Look first at a leucine near the end of one of the target's helices, where the binder's framework and each of its CDR loops meet. The target is a DUF2493 domain-containing protein from Actinomycetes, and the binder is a nanobody. Every structure and every effect on binding here is computed, not measured.

Here is the target: MPNVIARRADEEGPVKAASRLRPSHVLLVTGARSWNNEAYMRASFRDTWQAWGPSNVTHPLLLSGHCPADRLGRGADAMAEKLWELAGFEVFPVPADWKAHGRRAGFVRNQQMVDVVVSLRARGSVVRCLAYLDLCRKPACFQRANEQLMPQLAGHFSHGTVDCRAAAVRAGLETLDVVSPSLVPV

And here is the starting nanobody: EVQLVESGGGVVQPGRSLRLSCAASGFTISNYGMHWVRQAPGKGLEWIGNIGIYGKTRYNPSLKSLVTISRDDSTNTLYLQMNSLRAEDTAIYYCARIDLEDPFPDFGPSYFASWGKGTLVTVSS

Predicted structure:
């Protein structure tokens, strides 16, 4: 048996791994762990597909942070992966490395995802980022504590999604927001 | 003239295995996501699984331990291996190709652009 691991020494980076797939089109998904609106996600995937032109999309690829569904079955990453895989398309997961980066692992992973997509665009892929926005649910969130003191200012979007979205915008990726109707005031 | 022709169905005893084939013509199966679905008497369509354009397989969680999907690109043929068959596996089995014009609708008969004629599997003692 070969040694159990020298994986970090011989592990290829995510840019090289994704590039071997030679995707024609790349969808980067970032979204709330609380996301549960499958109909809106399907609609946003359909809109993206039509904007790309179905006959042009020969090798579609989804990039996802690979965050598992919560106990209620919610989460944008898991939902996006399910829908993409049901269509028979390939998912490239980029999970956070909590052992290597601790509390910062999500932010490092978000930047890694954006870097991969930027590299694929430079190689000719057509790219889009979709951000699935929902209220922040972090227990220690300072903004949610302030919202409890002033309830007329209900809600703000989850911090991990906002971070990844901001990184995509800074990198010049076409980035569109998908917001649940229950979050929009009448 | 896209055609999908399923074969290999028949009557089998519970606990036995069966391999279904789907011969494709008019297109190259490795360029599409290819699916197996089934319909038991009086029931709706049930998704079994698929094989994507890069060759990765995915399965309905309720069937995952019982089925294996594969393809042979040189013969343009899709396969479904089914093991430990039970009476509830009695169904018409179809292979299907996705609709690349709209690949994200709700699952159902219109989800797929092309269907085979189906092959009947009856699990009976």
């Amino acid at each position: 048996m070969p040694n159990v691991i020298a994986r970090r020494a011989d592990e290829e980076g995510p840019v090289k791994a994704a590039s071997r797939l030679r995707p024609s089109h790349v969808l980067l998904v970032t979204g709330a762990r609380s996301w549960n609106n499958e109909a809106y996600m399907r609609a946003s995937f359909r809109d993206t597909w039509q904007a790309w032109g179905p006959s042009n999309v020969t090798h579609p690829l989804l990039l996802s942070g690979h965050c598992p569904a919560d106990r209620l079955g919610r989460g944008a990453d898991a939902m996006a992966e399910k829908l993409w895989e049901l269509a028979g398309f390939e998912v490239f997961p980029v999970p956070a490395d909590w052992k290597a980066h601790g509390r910062r692992a999500g932010f490092v992973r978000n930047q890694q995802m954006v870097d991969v997509v930027v590299s694929l665009r430079a190689r000719g892929s057509v790219v889009r980022c979709l951000a699935y926005l929902d209220l922040c649910r972090k227990p220690a969130c300072f903004q949610r504590a302030n919202e409890q003191l002033m309830p007329q200012l209900a809600g703000h979007f989850s911090h991990g999604t906002v971070d990844c979205r901001a990184a995509a915008v800074r990198a010049g990726l076409e980035t569109l927001d998908v917001v649940s109707p229950s979050l929009v005031p009448v | 003239e896209v055609q999908l022709v399923e074969s290999g169905g028949g009557v089998v005893q519970p606990g036995r295995s069966l391999r279904l084939s789907c011969a494709a013509s008019g297109f190259t199966i490795s360029n599409y996501g290819m699916h197996w679905v089934r319909q038991a008497p009086g029931k709706g369509l049930e998704w079994i699984g698929n094989i994507g354009i890069y060759g990765k397989t995915r399965y309905n969680p309720s069937l995952k331990s019982l089925v294996t999907i594969s393809r042979d690109d040189s013969t343009n043929t899709l396969y479904l291996q089914m093991n430990s068959l039970r009476a509830e596996d009695t169904a018409i089995y179809y292979c299907a190709r996705i609709d690349l014009e709209d690949p994200f609708p709700d699952f159902g008969p219109s989800y797929f652009a092309s269907w085979g004629k189906g092959t009947l599997v009856t699990v009976s003692s």

Numbering runs sequentially along each chain, with no antibody scheme, and that leucine is target L86. Each step edits the running best, which for now is the starting design.

We begin in CDR3 with L100R. Binder L100 rests against target F89, and its backbone hydrogen-bonds to target W49. The variant is predicted to bind about as well as the running best, so we keep the leucine. Arginine retains the backbone bond and gives up the packing, which suggests that this packing matters little.

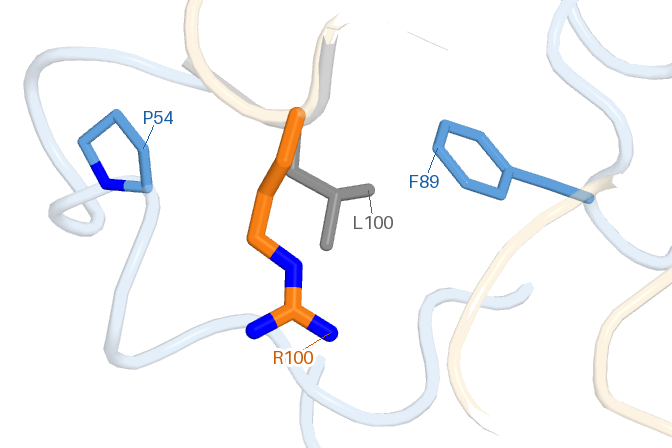
L100R beside target P54 and F89, with the old side chain gray, the new one orange and target residues blue. The close-ups each come from a single predicted structure, whose polar contacts are dashed; some don't hold up in repeat predictions, and the text doesn't count them.

Next comes L100P+P103I. Binder L100 and P103 both contact target W49 and F89. With these edits, the binder is expected to bind far less tightly. No reliable pose emerges for us to inspect. Proline restricts the backbone, so adding one and removing another may reshape CDR3.

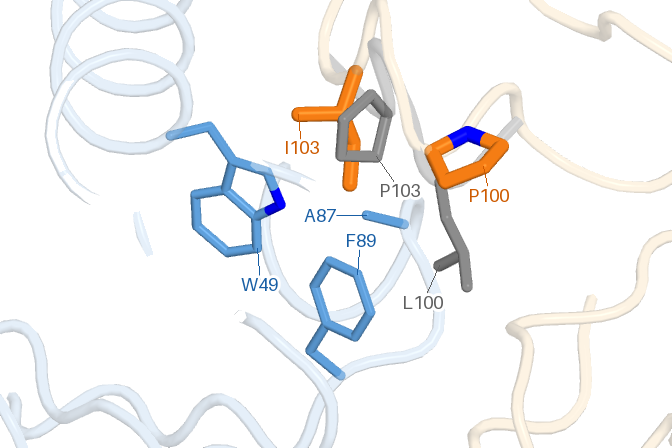
L100P+P103I with target W49, A87 and F89.

Now take R58Y+E101L. In CDR2, R58 forms salt bridges with target E85 and E90, while in CDR3, E101 touches target P54 and bonds through its backbone to target Q50. The modelled complex appears less stable than the running best. L101 preserves the old contacts, but Y58 trades the salt bridges for packing against target L86, and binder Y54 lets go of target L21. Lost charge pairing is a plausible cause, though neither edit is tested alone.

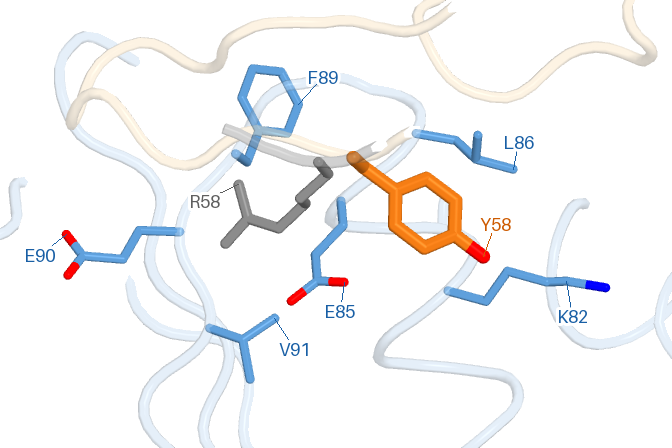
R58Y near target E85, L86 and E90.

Consider F104I. This CDR3 ring nestles among target F45, W49, W84, A87 and F89. The variant is predicted to be a much weaker binder than the running best, and its placement is uncertain. Isoleucine is hydrophobic too, but its short, branched shape probably cannot fill this aromatic pocket as a flat ring does.

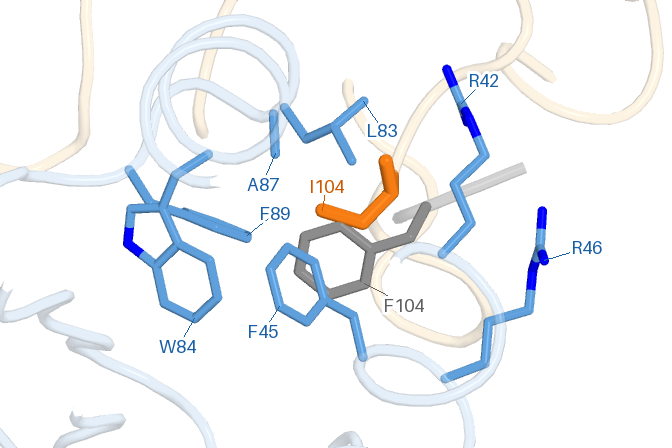
F104I among target F45, W84, A87 and F89.

The next step is K56R+I98M. In CDR2, K56 only grazes target E85 and E90, and in CDR3, I98 lies against target A87 and F89. With this pair, we expect looser binding. R56 gains a salt bridge to target E90, while M98 touches only A87. Methionine's longer, flexible chain may fit less well, but the contacts don't settle the cause.

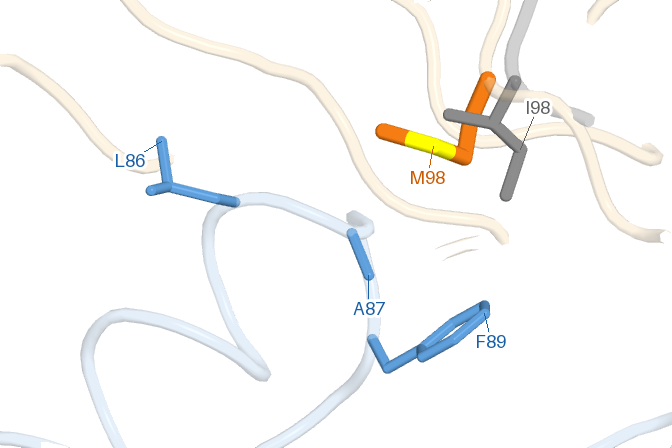
I98M beside target L86, A87 and F89.

With F104Y, we add a hydroxyl to the ring that sits among target F45, W49 and W84. The computed complex appears far less stable than the running best, and yields no dependable pose. The pocket may have neither room nor a hydrogen-bond partner for that hydroxyl. Together with isoleucine, this suggests a close fit to phenylalanine.

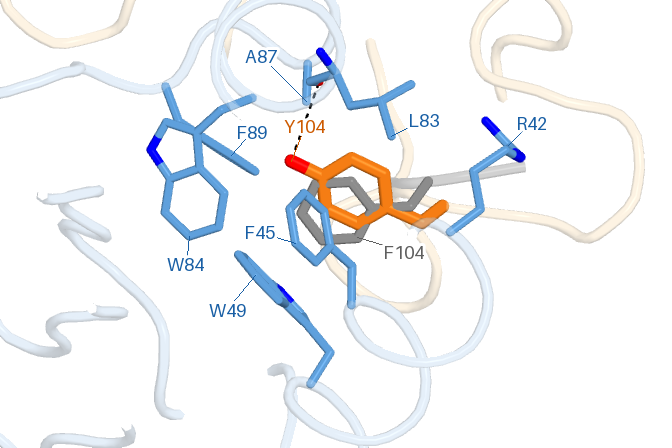
F104Y among target F45, W49, W84 and F89.

Over in CDR1 we have H35E, where the histidine leans on target L86. This variant is predicted to be a far weaker binder. The glutamate scarcely reaches L86, and binder D106 switches its salt bridge from target R42 to R46. The likely problem is a negative charge replacing a ring beside a hydrophobic side chain.

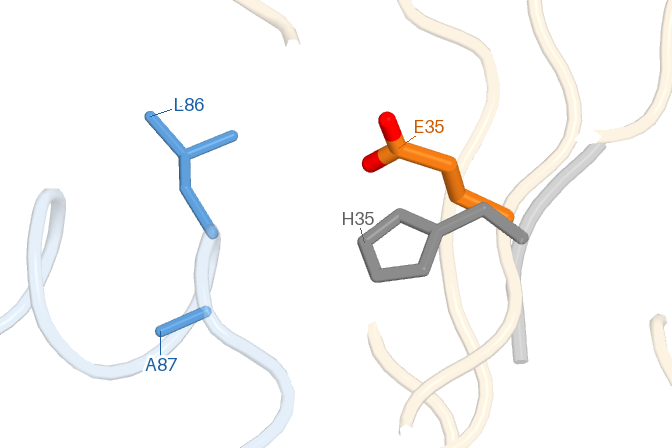
H35E next to target L86 and A87.

Then comes I98E, at the isoleucine that touches target A87 and F89. With it, the binder is expected to hold on much less tightly. There is no trustworthy pose, but burying a carboxylate against these nonpolar residues would presumably be costly.

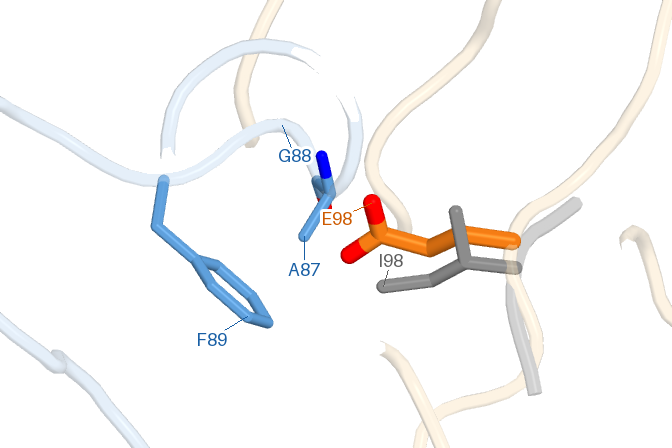
I98E with target A87, G88 and F89.

I98Y+E101D changes that same isoleucine, along with the glutamate contacting target Q50 and P54. The modelled complex appears far less stable, and the binder cannot be placed with confidence. Tyrosine may be too bulky here, although the aspartate could contribute.

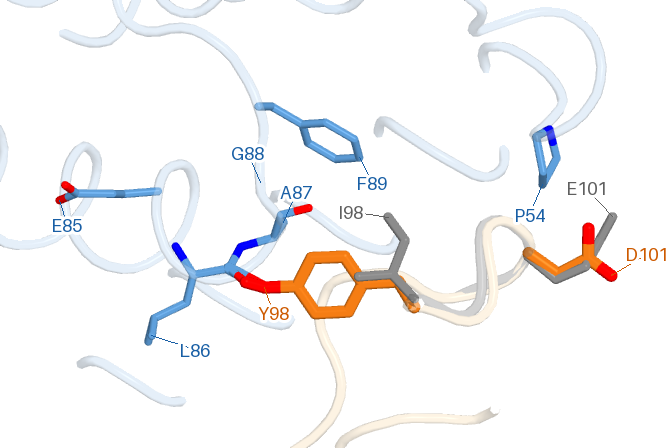
I98Y+E101D with target P54, L86, A87 and F89.

Now R58K+Y111V. Binder R58 pairs with target E85 and E90, while Y111, in CDR3, lies on target L86 and hydrogen-bonds to the backbone of L86 and A87. The prediction is a much weaker binder. Lysine keeps only the E85 bridge, valine makes no lasting contact, and binder Y54 loses its bond to target L21. Both shortened side chains may share the blame.

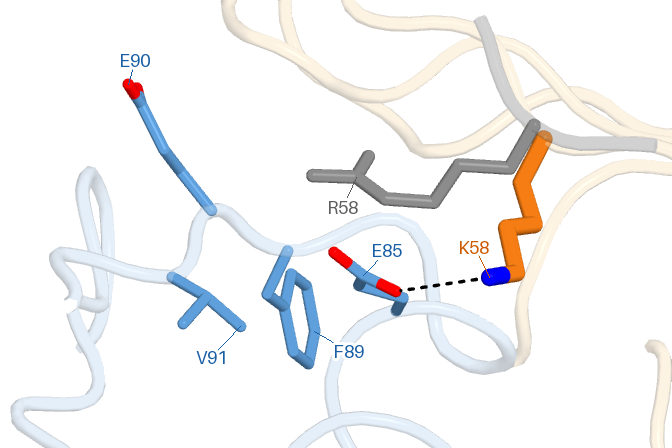
R58K near target E85, F89 and E90.

Our next edit is D106E, lengthening a CDR3 aspartate that forms a salt bridge with target R42. The binder is expected to bind more tightly, and this becomes the running best. Glutamate packs against R42 without the salt bridge, so the contacts offer no clear explanation for the gain.

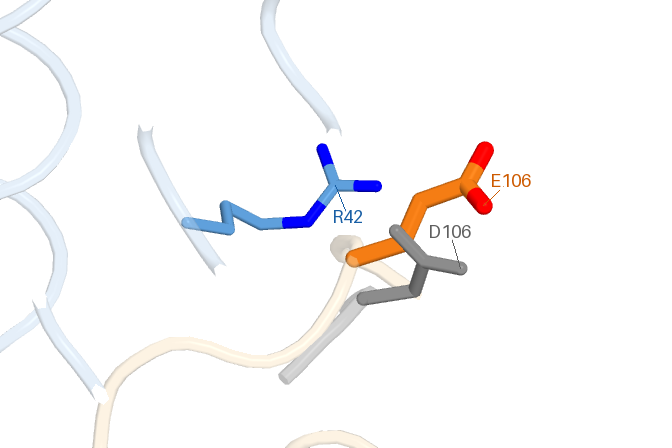
D106E beside target R42.

On that background comes Y111I, replacing the tyrosine that bonds to the backbone of target L86 and A87. The computed complex appears less stable than the running best. Isoleucine has no persistent contact, and binder H35 and F107 lose interactions with L86. Binder E106 also leaves target R42, despite new backbone bonds from binder F104 and P105. As with valine, we probably miss tyrosine's reach and hydroxyl at the helix end.

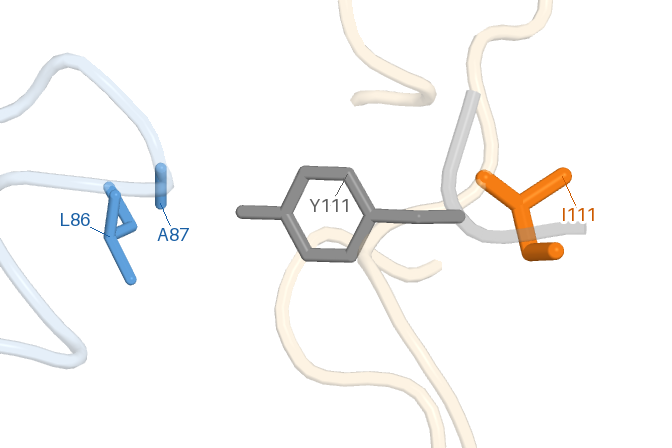
Y111I next to target L86 and A87.

Then we have Y54R+I98V. In CDR2, Y54 touches target L21, H59 and E90 and bonds to the L21 backbone, while binder I98 meets target A87 and F89. This variant is predicted to be a stronger binder, and both edits carry forward. R54 leaves L21 and forms a salt bridge with E90, V98 keeps only A87, and binder I53 gains a backbone-to-backbone bond with target G88. The charge pair may help, or the smaller valine may let the backbones approach; we cannot separate the two.

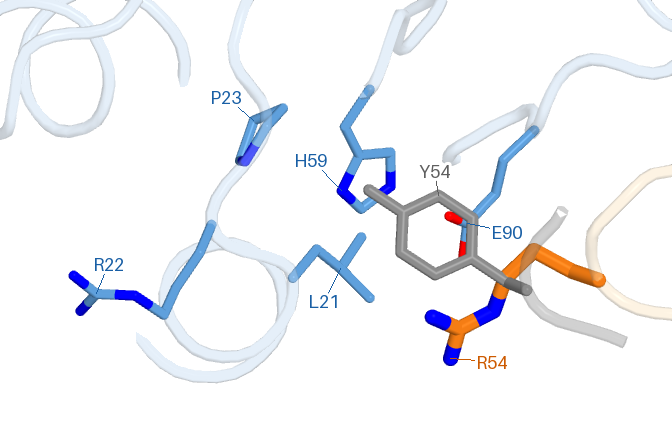
Y54R among target L21, H59 and E90.

We now apply L100P+P103I to this running best, where both old residues still contact target W49 and F89. Binding is expected to be far looser. P100 loses its hold on the target, I103 touches only W49, and binder V98, E101 and D102 lose contacts with target A87, Q50 and R46, respectively. Losses spread along the loop support the idea that its shape matters.

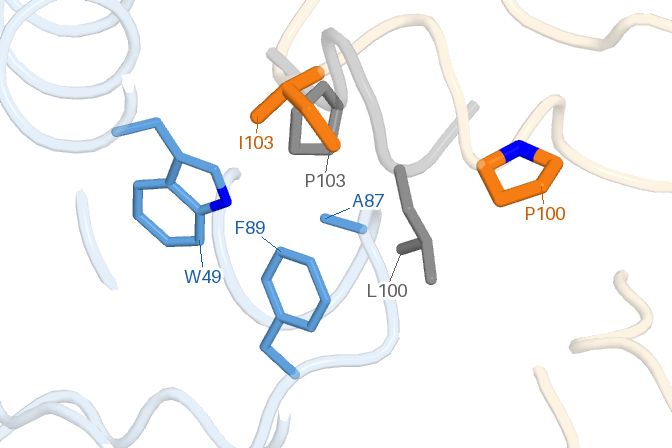
L100P+P103I beside target W49, A87 and F89.

Next is D99N+P105A, both in CDR3. D99 has no regular partner on the target, and P105 just brushes target R42. The modelled complex appears more stable than the running best, so we keep both edits. N99 still makes no consistent contact, but the A105 backbone bonds to R42. Binder R54 also gains a bond to target H59, while binder F104 stops packing against target R46. Removing proline may let the backbone settle, though losing the charge at 99 could matter too.

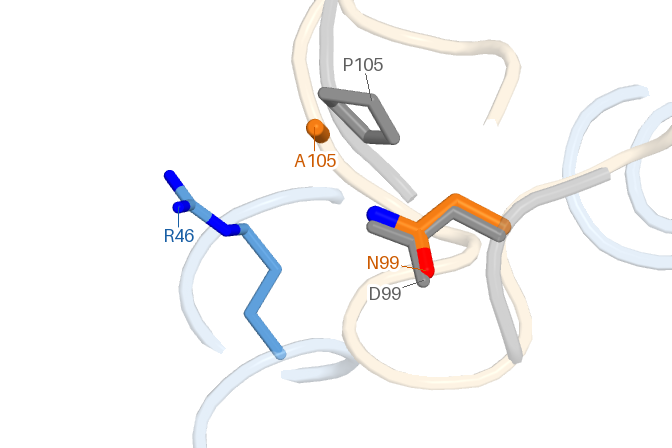
D99N+P105A with target R46.

Now consider P103F+E106Y. Binder P103 sits against target W49 and F89, and binder E106 by now only skims target R42. The variant is predicted to be a far weaker binder than the running best. The pose shifts: F103 lies against target L83, L86 and A87, both new residues make backbone bonds to R42, and binder R54 loses its bonds to target H59 and E90. The larger rings probably cannot fit the earlier arrangement.

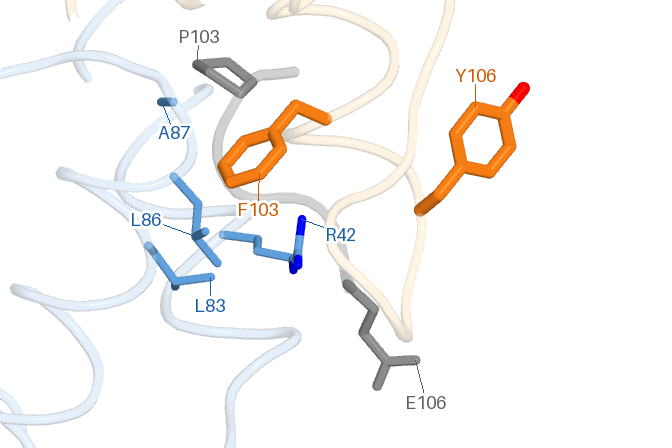
P103F+E106Y, with the old binder laid onto the new pose, near target R42, L83, L86 and A87.

The overall best therefore carries Y54R+I98V+D99N+P105A+D106E. It is predicted to bind far better than the start, with a confidently modelled interface.

Here is its sequence: EVQLVESGGGVVQPGRSLRLSCAASGFTISNYGMHWVRQAPGKGLEWIGNIGIRGKTRYNPSLKSLVTISRDDSTNTLYLQMNSLRAEDTAIYYCARVNLEDPFAEFGPSYFASWGKGTLVTVSS

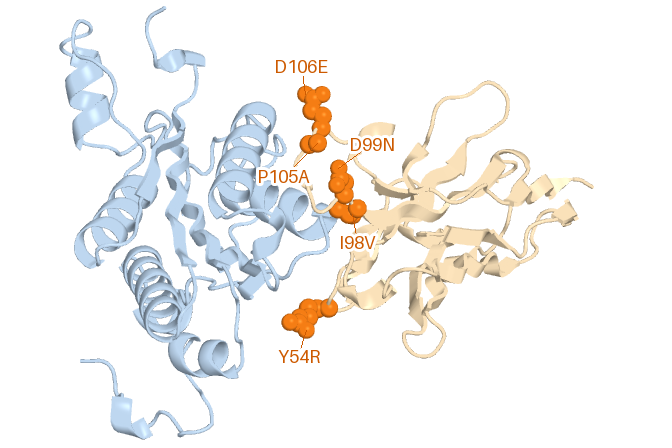
The whole final complex, with the target pale blue, the binder pale orange and side chains that differ from the start as orange spheres.

So what does this target want? The predictions favor phenylalanine at binder 104, in the aromatic pocket of target F45, W49, W84 and F89. Around target L86, they favor binder H35 and Y111, rings that can hydrogen-bond to the backbone at the helix end. Facing the acidic target E85 and E90, they favor arginines at binder 58 and 54, though that evidence comes from paired edits.

Within the binder's CDR3, they favor a compact hydrophobic residue at 98, glutamate over aspartate at 106, and N99 together with A105, while 100 accepts leucine or arginine. Keep P103, since every pair that replaces it fares much worse. And on these predictions, avoid negative charge at 35 or 98, isoleucine or tyrosine at 104, and short, branched side chains at 111.